Q: What are the two sequences?

A: The target is a monooxygenase from Rhodococcus: MTTLFVLDVPENTAIAAVAGQDSAVEIDRIGPYFRIRSAGEIVIDRRATGCRHAVWYSGVAGLHRSRILQWDKDAMRVDAL

The starting design is an 80-residue minibinder: ESELVRFLKAVERMLDSGEFESASDEKIVKKQRRIIKRLEEYDDISESVRRKAYRLLNRLAKIILERNGETFDYTVEINN

A model of the two together, with the target as the first chain:
Amino acid sequence: MTTLFVLDVPENTAIAAVAGQDSAVEIDRIGPYFRIRSAGEIVIDRRATGCRHAVWYSGVAGLHRSRILQWDKDAMRVDAL
Amino acid sequence: ESELVRFLKAVERMLDSGEFESASDEKIVKKQRRIIKRLEEYDDISESVRRKAYRLLNRLAKIILERNGETFDYTVEINN
Repeated sequence: MTTLFVLDVPENTAIAAVAGQDSAVEIDRIGPYFRIRSAGEIVIDRRATGCRHAVWYSGVAGLHRSRILQWDKDAMRVDAL
Repeated sequence: ESELVRFLKAVERMLDSGEFESASDEKIVKKQRRIIKRLEEYDDISESVRRKAYRLLNRLAKIILERNGETFDYTVEINN
């Protein structure tokens, strides 16, 4: 299960919202974090989030048994280990 | 950028000293949000400074997530 944590603050809500547009992605909360999970790959289009680059590159608090395959100006792609 | 680096080093020292281990989740989140807001104040941040900020955000999150029963087991590399 691909698992990604994003701090639930106004600066980051667009990241979680865009991730949740994929019907395969489940989002709940753990403490102050969005927990974003999928059986498959999670892909988040940066342009869709509207995040500035500083927010985009600081938005991920952590991972659980997952790796980032891509995190650049175009997209963030995360997959299970 | 040098102001941001000094701020990040101060946060790192607090983490290394164990100060956040007893801190409330709210205090830790305030610090995380502060890091994010400080990053937003700069148009162009070197990769090394972004990586340090992310590593500190990761260390702070680990404290809260472990309190809530999550296992935190992967380091993220940033690609630009």

Q: What does the site look like?

A: The target offers hydrophobic and aromatic side chains, including F5, L7, I30, P32, Y33, Y57 and W71, along with charged E11, R35 and R52. The binder meets them with its second and third helices and the loop and strand that follow. Every structure here, and every gain, loss or tie, is an estimate from computation and not a measurement.

Q: Each swap is made in the binder and compared with the parent, the best design so far. What does E40->Y do in helix 2?

A: Predicted affinity is essentially unchanged. The binder's E40 rests against target V55, close to the like charge of target E11. Tyrosine removes that charge but finds no steady partner, so relief from repulsion may be offset by lost packing. The parent stays.

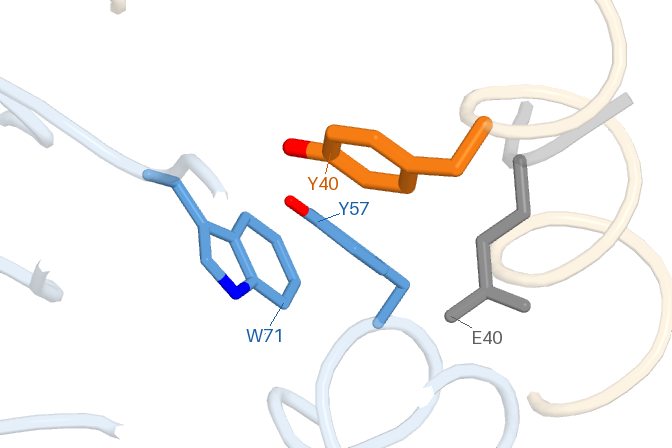
E40->Y near target Y57 and W71, with the old binder laid onto the new pose, the old side chain gray, the new one orange and target residues blue. Each close-up shows one of several predicted models, with close polar atoms joined by dashes; some don't hold up in repeat predictions, and the text doesn't count them.

Q: What about I36->S + N68->S + N79->H?

A: This mutant ties with the parent in the prediction and is not kept. In helix 2, S36 gives up isoleucine's contact with target E11 and only grazes target S58. In helix 3, S68 still meets target I30. Near the binder's end, H79 packs against target L69 and forms a backbone hydrogen bond with target I68. Gains and losses could be cancelling.

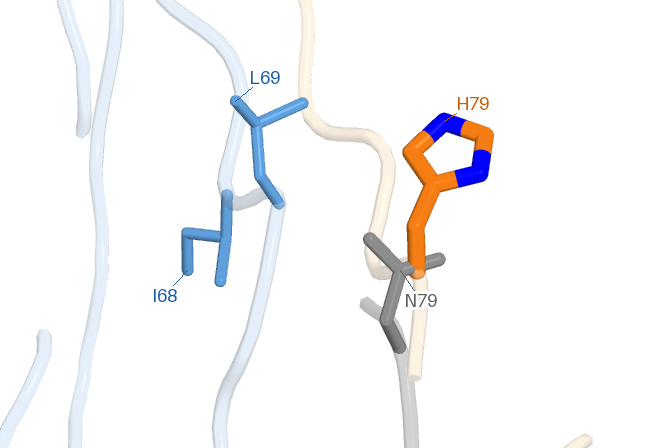
N79->H with target I68 and L69, the old binder laid onto the new pose.

Q: And E70->K, in the loop after helix 3?

A: It is predicted to destabilize the complex. The parent's E70 lies against target F5 and I30 and forms a salt bridge with target R35. Lysine would put a positive charge near that arginine, a plausible cause, though the mutant has no reliable pose to confirm it.

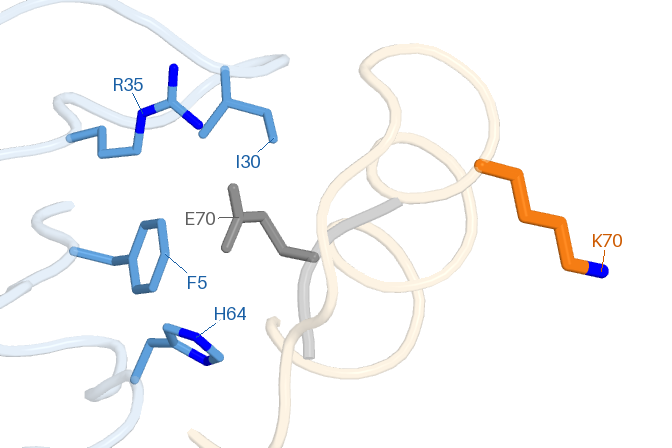
E70->K laid onto the parent's pose, with target F5, I30, R35 and H64.

Q: How does R33->N fare in helix 2?

A: It underperforms in silico. The binder's R33 packs against target V9 and P10 and pairs with the negative charge of target E11. Short, neutral asparagine probably cannot supply either the reach or the charge, but its placement is uncertain.

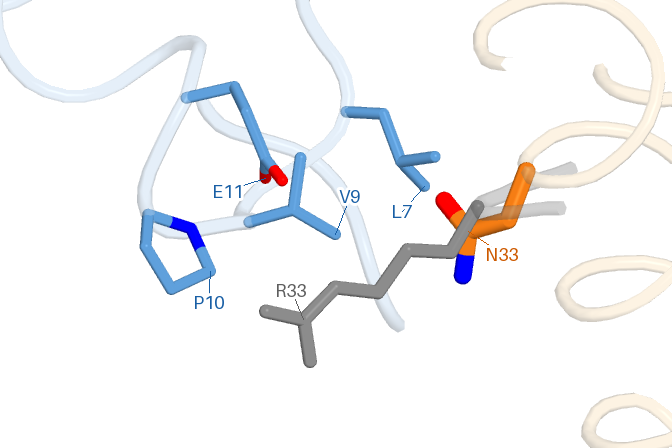
R33->N with target L7, V9, P10 and E11.

Q: What happens with Q32->E, next door?

A: Predicted affinity increases, and this mutant becomes the parent. Glutamine and glutamate both pack against target L7 and Y33 and hydrogen-bond to that tyrosine. A carboxylate may accept the hydrogen bond more strongly while keeping nearly the same shape, but the contacts themselves show no difference.

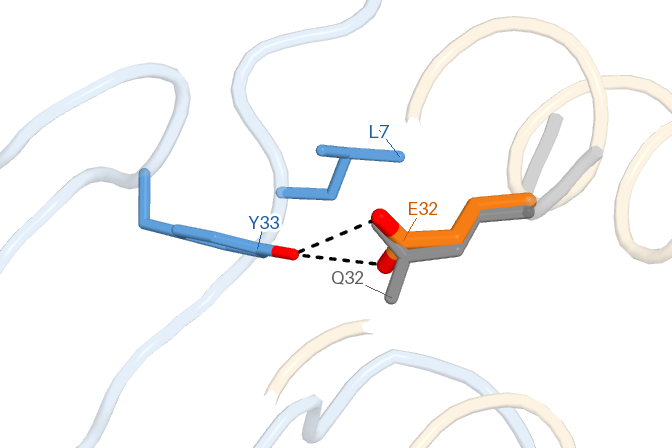
Q32->E with target L7 and Y33.

Q: What comes of E32->Y + N58->I + T71->L?

A: The mutant comes out far behind in the prediction, with no dependable pose. In the parent, E32 hydrogen-bonds to target Y33, N58 in helix 3 bonds to the backbone of target A61, and loop residue T71 contacts target H64 through packing and a backbone hydrogen bond. Replacing three polar side chains may disturb this network, but no single swap can be blamed.

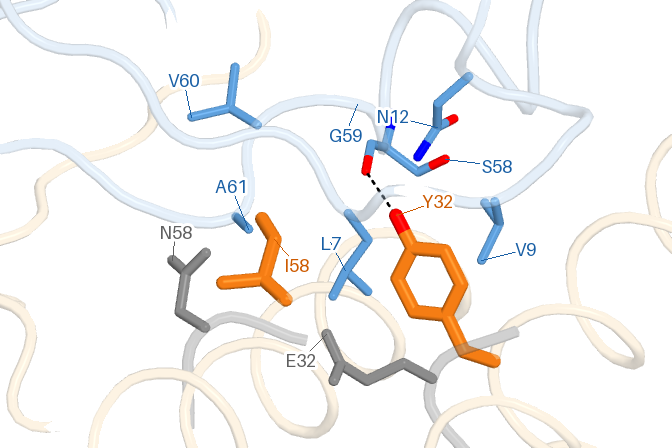
E32->Y and N58->I with target L7, V9, N12, S58, G59, V60 and A61.

Q: And Y42->W, in the loop after helix 2?

A: It strongly outperforms the parent in silico and is carried forward. The binder's Y42 only brushes target A54, and W42 has no steady target contact, so direct packing does not explain the result. Elsewhere, binder L39 and R50 gain contact with target A54, while binder L57 and V76 lose some packing. The larger ring may act indirectly, by adjusting how the helices sit.

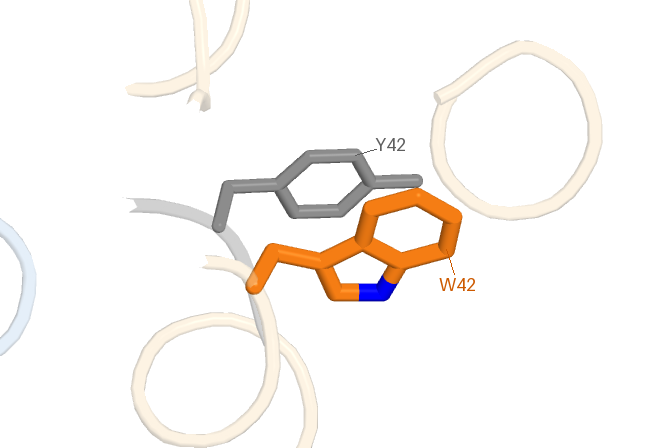
Y42->W, with no target residue close enough to be drawn.

Q: What does R33->L + R50->L + E70->S give?

A: Predicted affinity decreases sharply, and no trustworthy pose emerges. In this parent, R33 lies against target V9 and P10, and E70 against target I30. R50, in helix 3, packs against target A54 and Y57 and hydrogen-bonds to the latter's backbone. Leucine's side chain cannot make that bond, and all three replacements are shorter, but their separate costs are unknown.

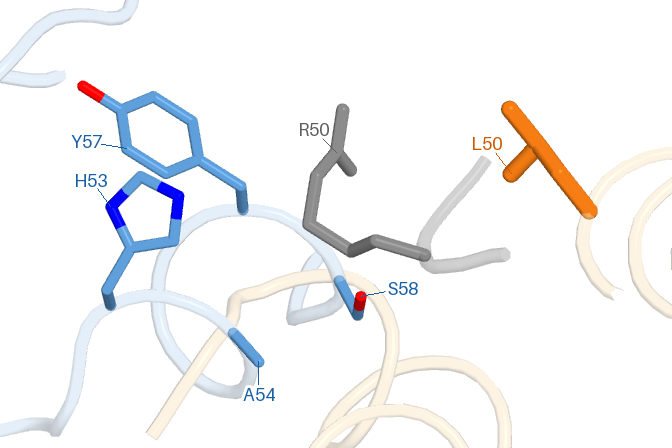
R50->L laid onto the parent's pose, with target H53, A54, Y57 and S58.

Q: What about N58->W alone?

A: It is predicted to destabilize the complex greatly. The binder's N58 hydrogen-bonds to the backbone of target V60 and A61. Tryptophan keeps the first bond but only packs against target A61, and binder L39 and R50 lose packing elsewhere. A compact polar group seems to suit this stretch of backbone better than a bulky ring.

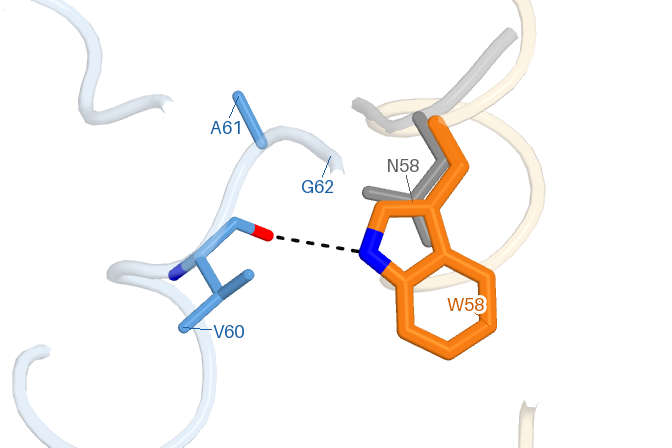
N58->W with target V60, A61 and G62.

Q: How does A61->E do, further along helix 3?

A: It falls far behind in the prediction. The binder's A61 sits against target Y33 and the target's own A61. Glutamate retains only the alanine contact, and the hydrogen bond from binder E32 to target Y33 disappears too. A charge is probably poorly tolerated between these largely nonpolar side chains.

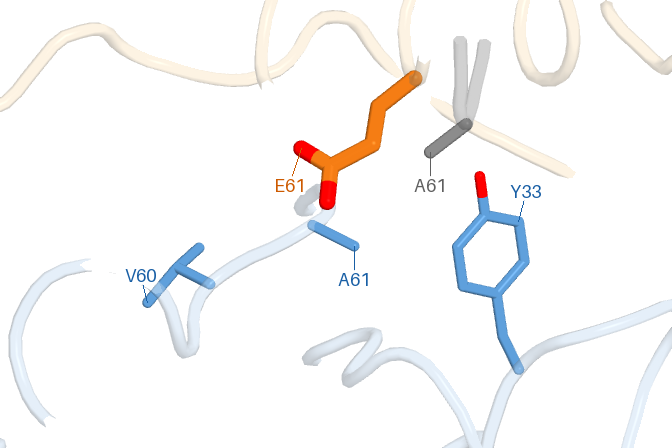
A61->E with target Y33, V60 and A61.

Q: And N68->S by itself?

A: Predicted affinity decreases steeply. Serine touches target I30 just as asparagine does, so the local contact offers no explanation. Farther away, binder L39 and R50 lose target A54, and binder Y54 loses target S58. The same swap appears in the earlier three-swap tie, so its effect may depend on the parent or on accompanying swaps.

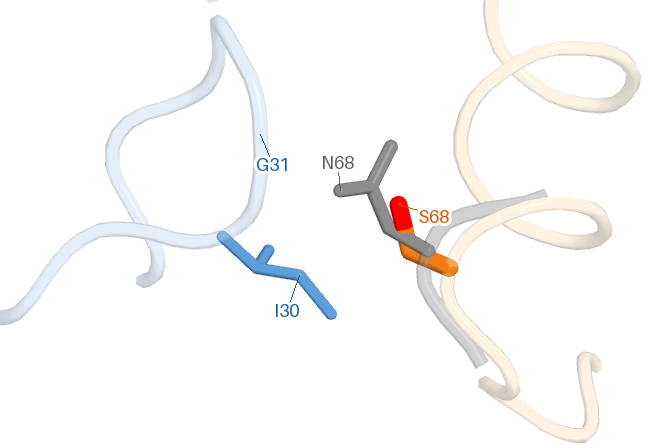
N68->S with target I30 and G31.

Q: What does Y74->H do in the loop before the binder's strand?

A: The prediction is about level, so the parent stays. The binder's Y74 lies against target G62 and L63, while histidine makes no lasting contact. That packing apparently contributes little.

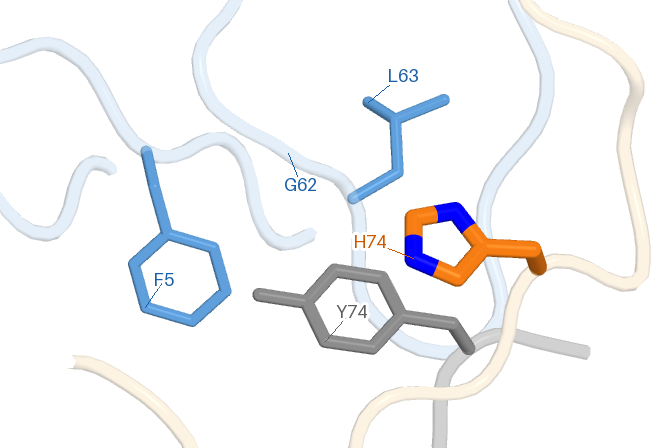
Y74->H with target F5, G62 and L63.

Q: What about A61->T?

A: It underperforms badly in silico. Threonine keeps the packing against target Y33 and A61 and adds hydrogen bonds to the tyrosine and to the alanine's backbone. However, binder N58 loses its bond to the backbone of target V60, and binder L39 and R50 lose target A54. Together with the glutamate result, this suggests that polar groups fit poorly here, even when they find partners.

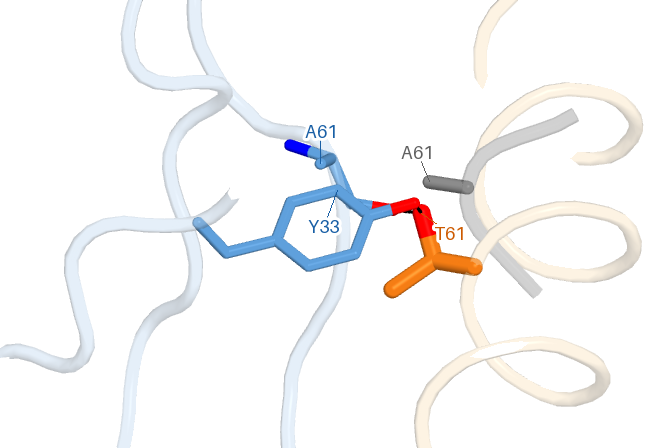
A61->T with target Y33 and A61.

Q: And L57->I, in the same helix?

A: This mutant comes out behind in the prediction. Isoleucine packs against target S58, which the parent's leucine only skims, but binder Y54 loses that same serine and binder R50 loses target A54. Branching close to the backbone may suit the helix less well or displace its neighbours.

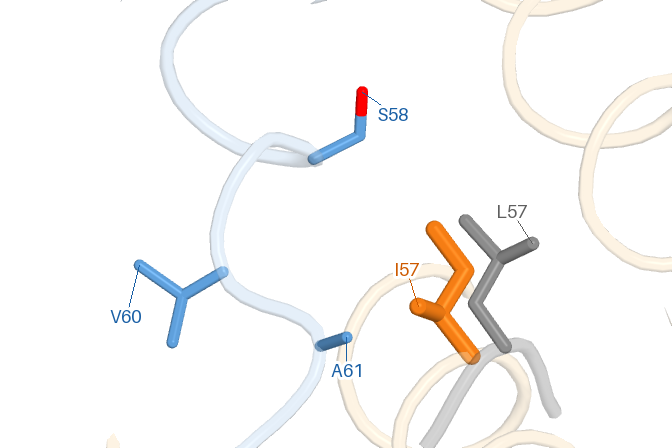
L57->I with target S58, V60 and A61.

Q: How does R50->K fare?

A: A large decrease in affinity is predicted. Lysine keeps the positive charge but holds none of arginine's contacts with target A54 and Y57, including the hydrogen bond to the target backbone. Binder Y54 also loses target V60 and W71. Arginine's flat, hydrogen-bonding tip appears to matter more than charge alone in this parent.

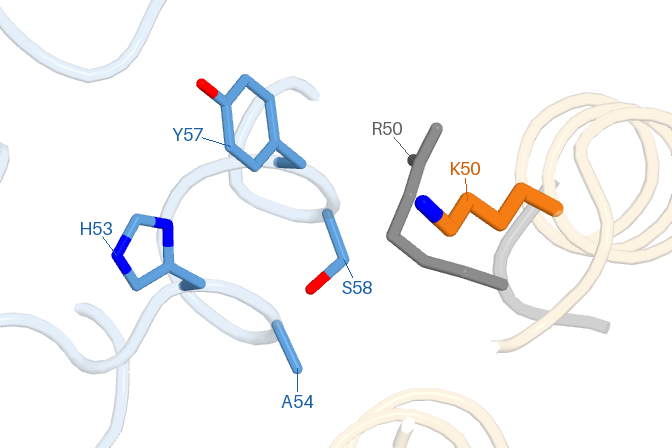
R50->K with target H53, A54, Y57 and S58.

Q: What happens with I64->P in helix 3?

A: It is predicted to destabilize the complex severely. Proline still meets target P32 and Y33, as isoleucine does, but it lacks the backbone NH that a helix needs. Distortion of the helix could explain why binder R50 loses its packing against target A54 and Y57.

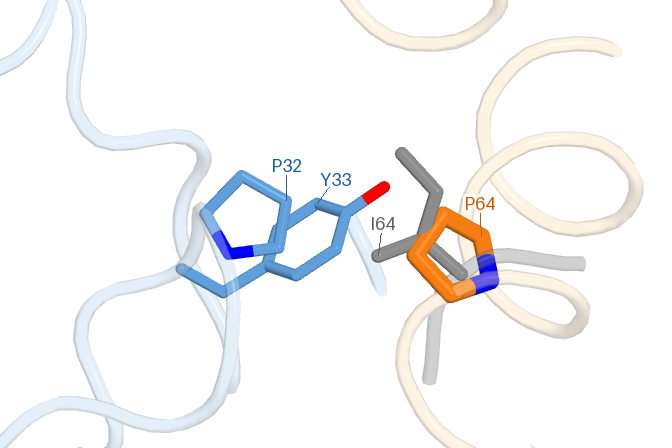
I64->P with target P32 and Y33.

Q: And Y74->Q?

A: Predicted affinity holds about steady, and the swap is not kept. Glutamine trades the tyrosine's contacts with target G62 and L63 for one with target L81. As with histidine, this loop position seems to manage without its original packing.

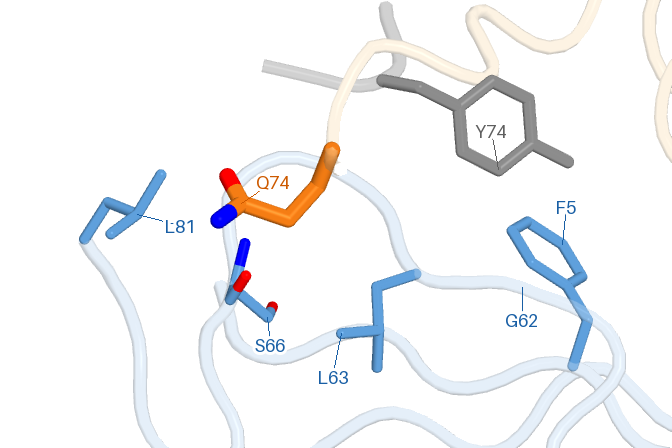
Y74->Q with target F5, G62, L63, S66 and L81.

Q: What does I36->V + A61->I + E70->I do?

A: It comes out far ahead in the prediction and becomes the parent. V36 packs against target A54, V55 and S58, where isoleucine met target E11. Binder I61 keeps the contacts with target Y33 and A61 using a larger nonpolar side chain, and I70 reaches target F5 as well as I30. Binder E40 also leaves the like charge of target E11 and packs against target R52 and A54.

Better hydrophobic fit is a reasonable inference, though no single swap can take the credit. The result does suggest that position 61 has room to grow and that position 70 can do without a negative charge.

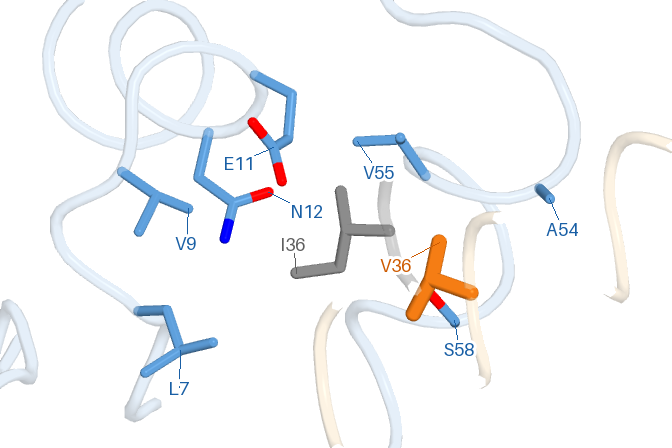
I36->V with target L7, V9, E11, N12, A54, V55 and S58.

Q: What about D25->N in helix 2?

A: It is neutral in silico, so the parent stays. Both side chains only graze target P32, and the charge seems to matter little at this edge of the interface.

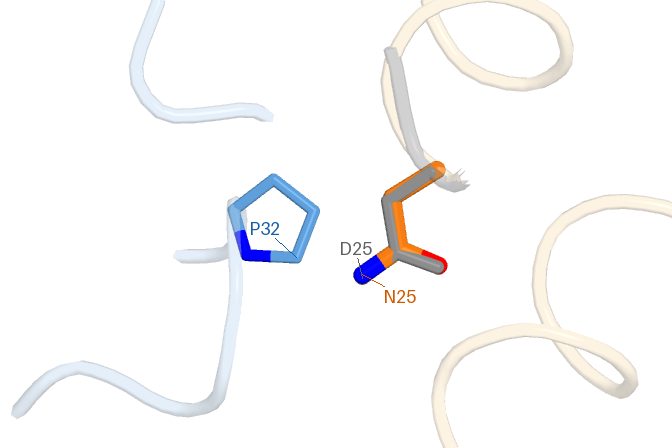
D25->N with target P32.

Q: Which design is best overall?

A: The one carrying Q32->E + I36->V + Y42->W + A61->I + E70->I. It has a confidently modelled interface and far outperforms the starting design in silico.

Its sequence is: ESELVRFLKAVERMLDSGEFESASDEKIVKKERRIVKRLEEWDDISESVRRKAYRLLNRLIKIILERNGITFDYTVEINN

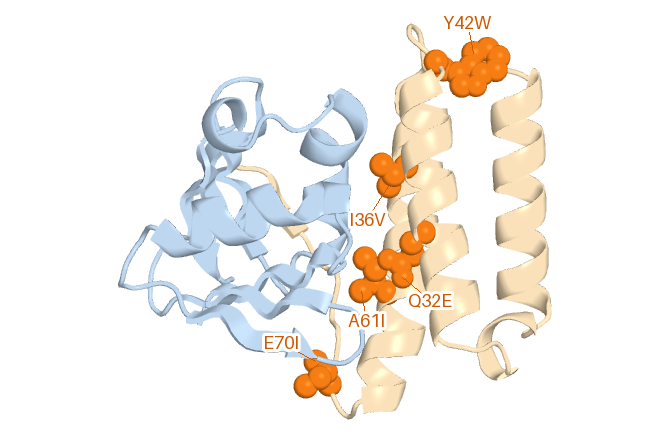
The whole final complex, with the target pale blue, the binder pale orange and side chains that differ from the start shown as orange spheres.

Q: What does this target want from a binder?

A: The predictions favor a hydrophobic centre. Binder V29, I61, I64, L65 and I70 cover the surface around target F5, L7, I30, P32 and Y33, while V36 meets target A54, V55 and S58. The support for V36, I61 and I70 is joint. Binder Y54 lies against target Y57 and W71, and the binder's tail makes backbone hydrogen bonds along target R65 to I68.

Around that centre, they favor specific polar side chains: E32 for target Y33, R33 for target E11 and N58 for the backbone of target A61. They also favor keeping binder W42, R50, L57 and N68, although W42 seems to act indirectly and R50 is not among the final design's main contacts. Binder positions 25, 40 and 74 tolerate the swaps tried.

The predictions argue against polar or charged side chains at binder position 61, a bulky ring at 58, proline at 64 and lysine at 70. Even the conservative swaps R50->K and L57->I lower predicted affinity, so a similar side chain is not always a safe substitute here.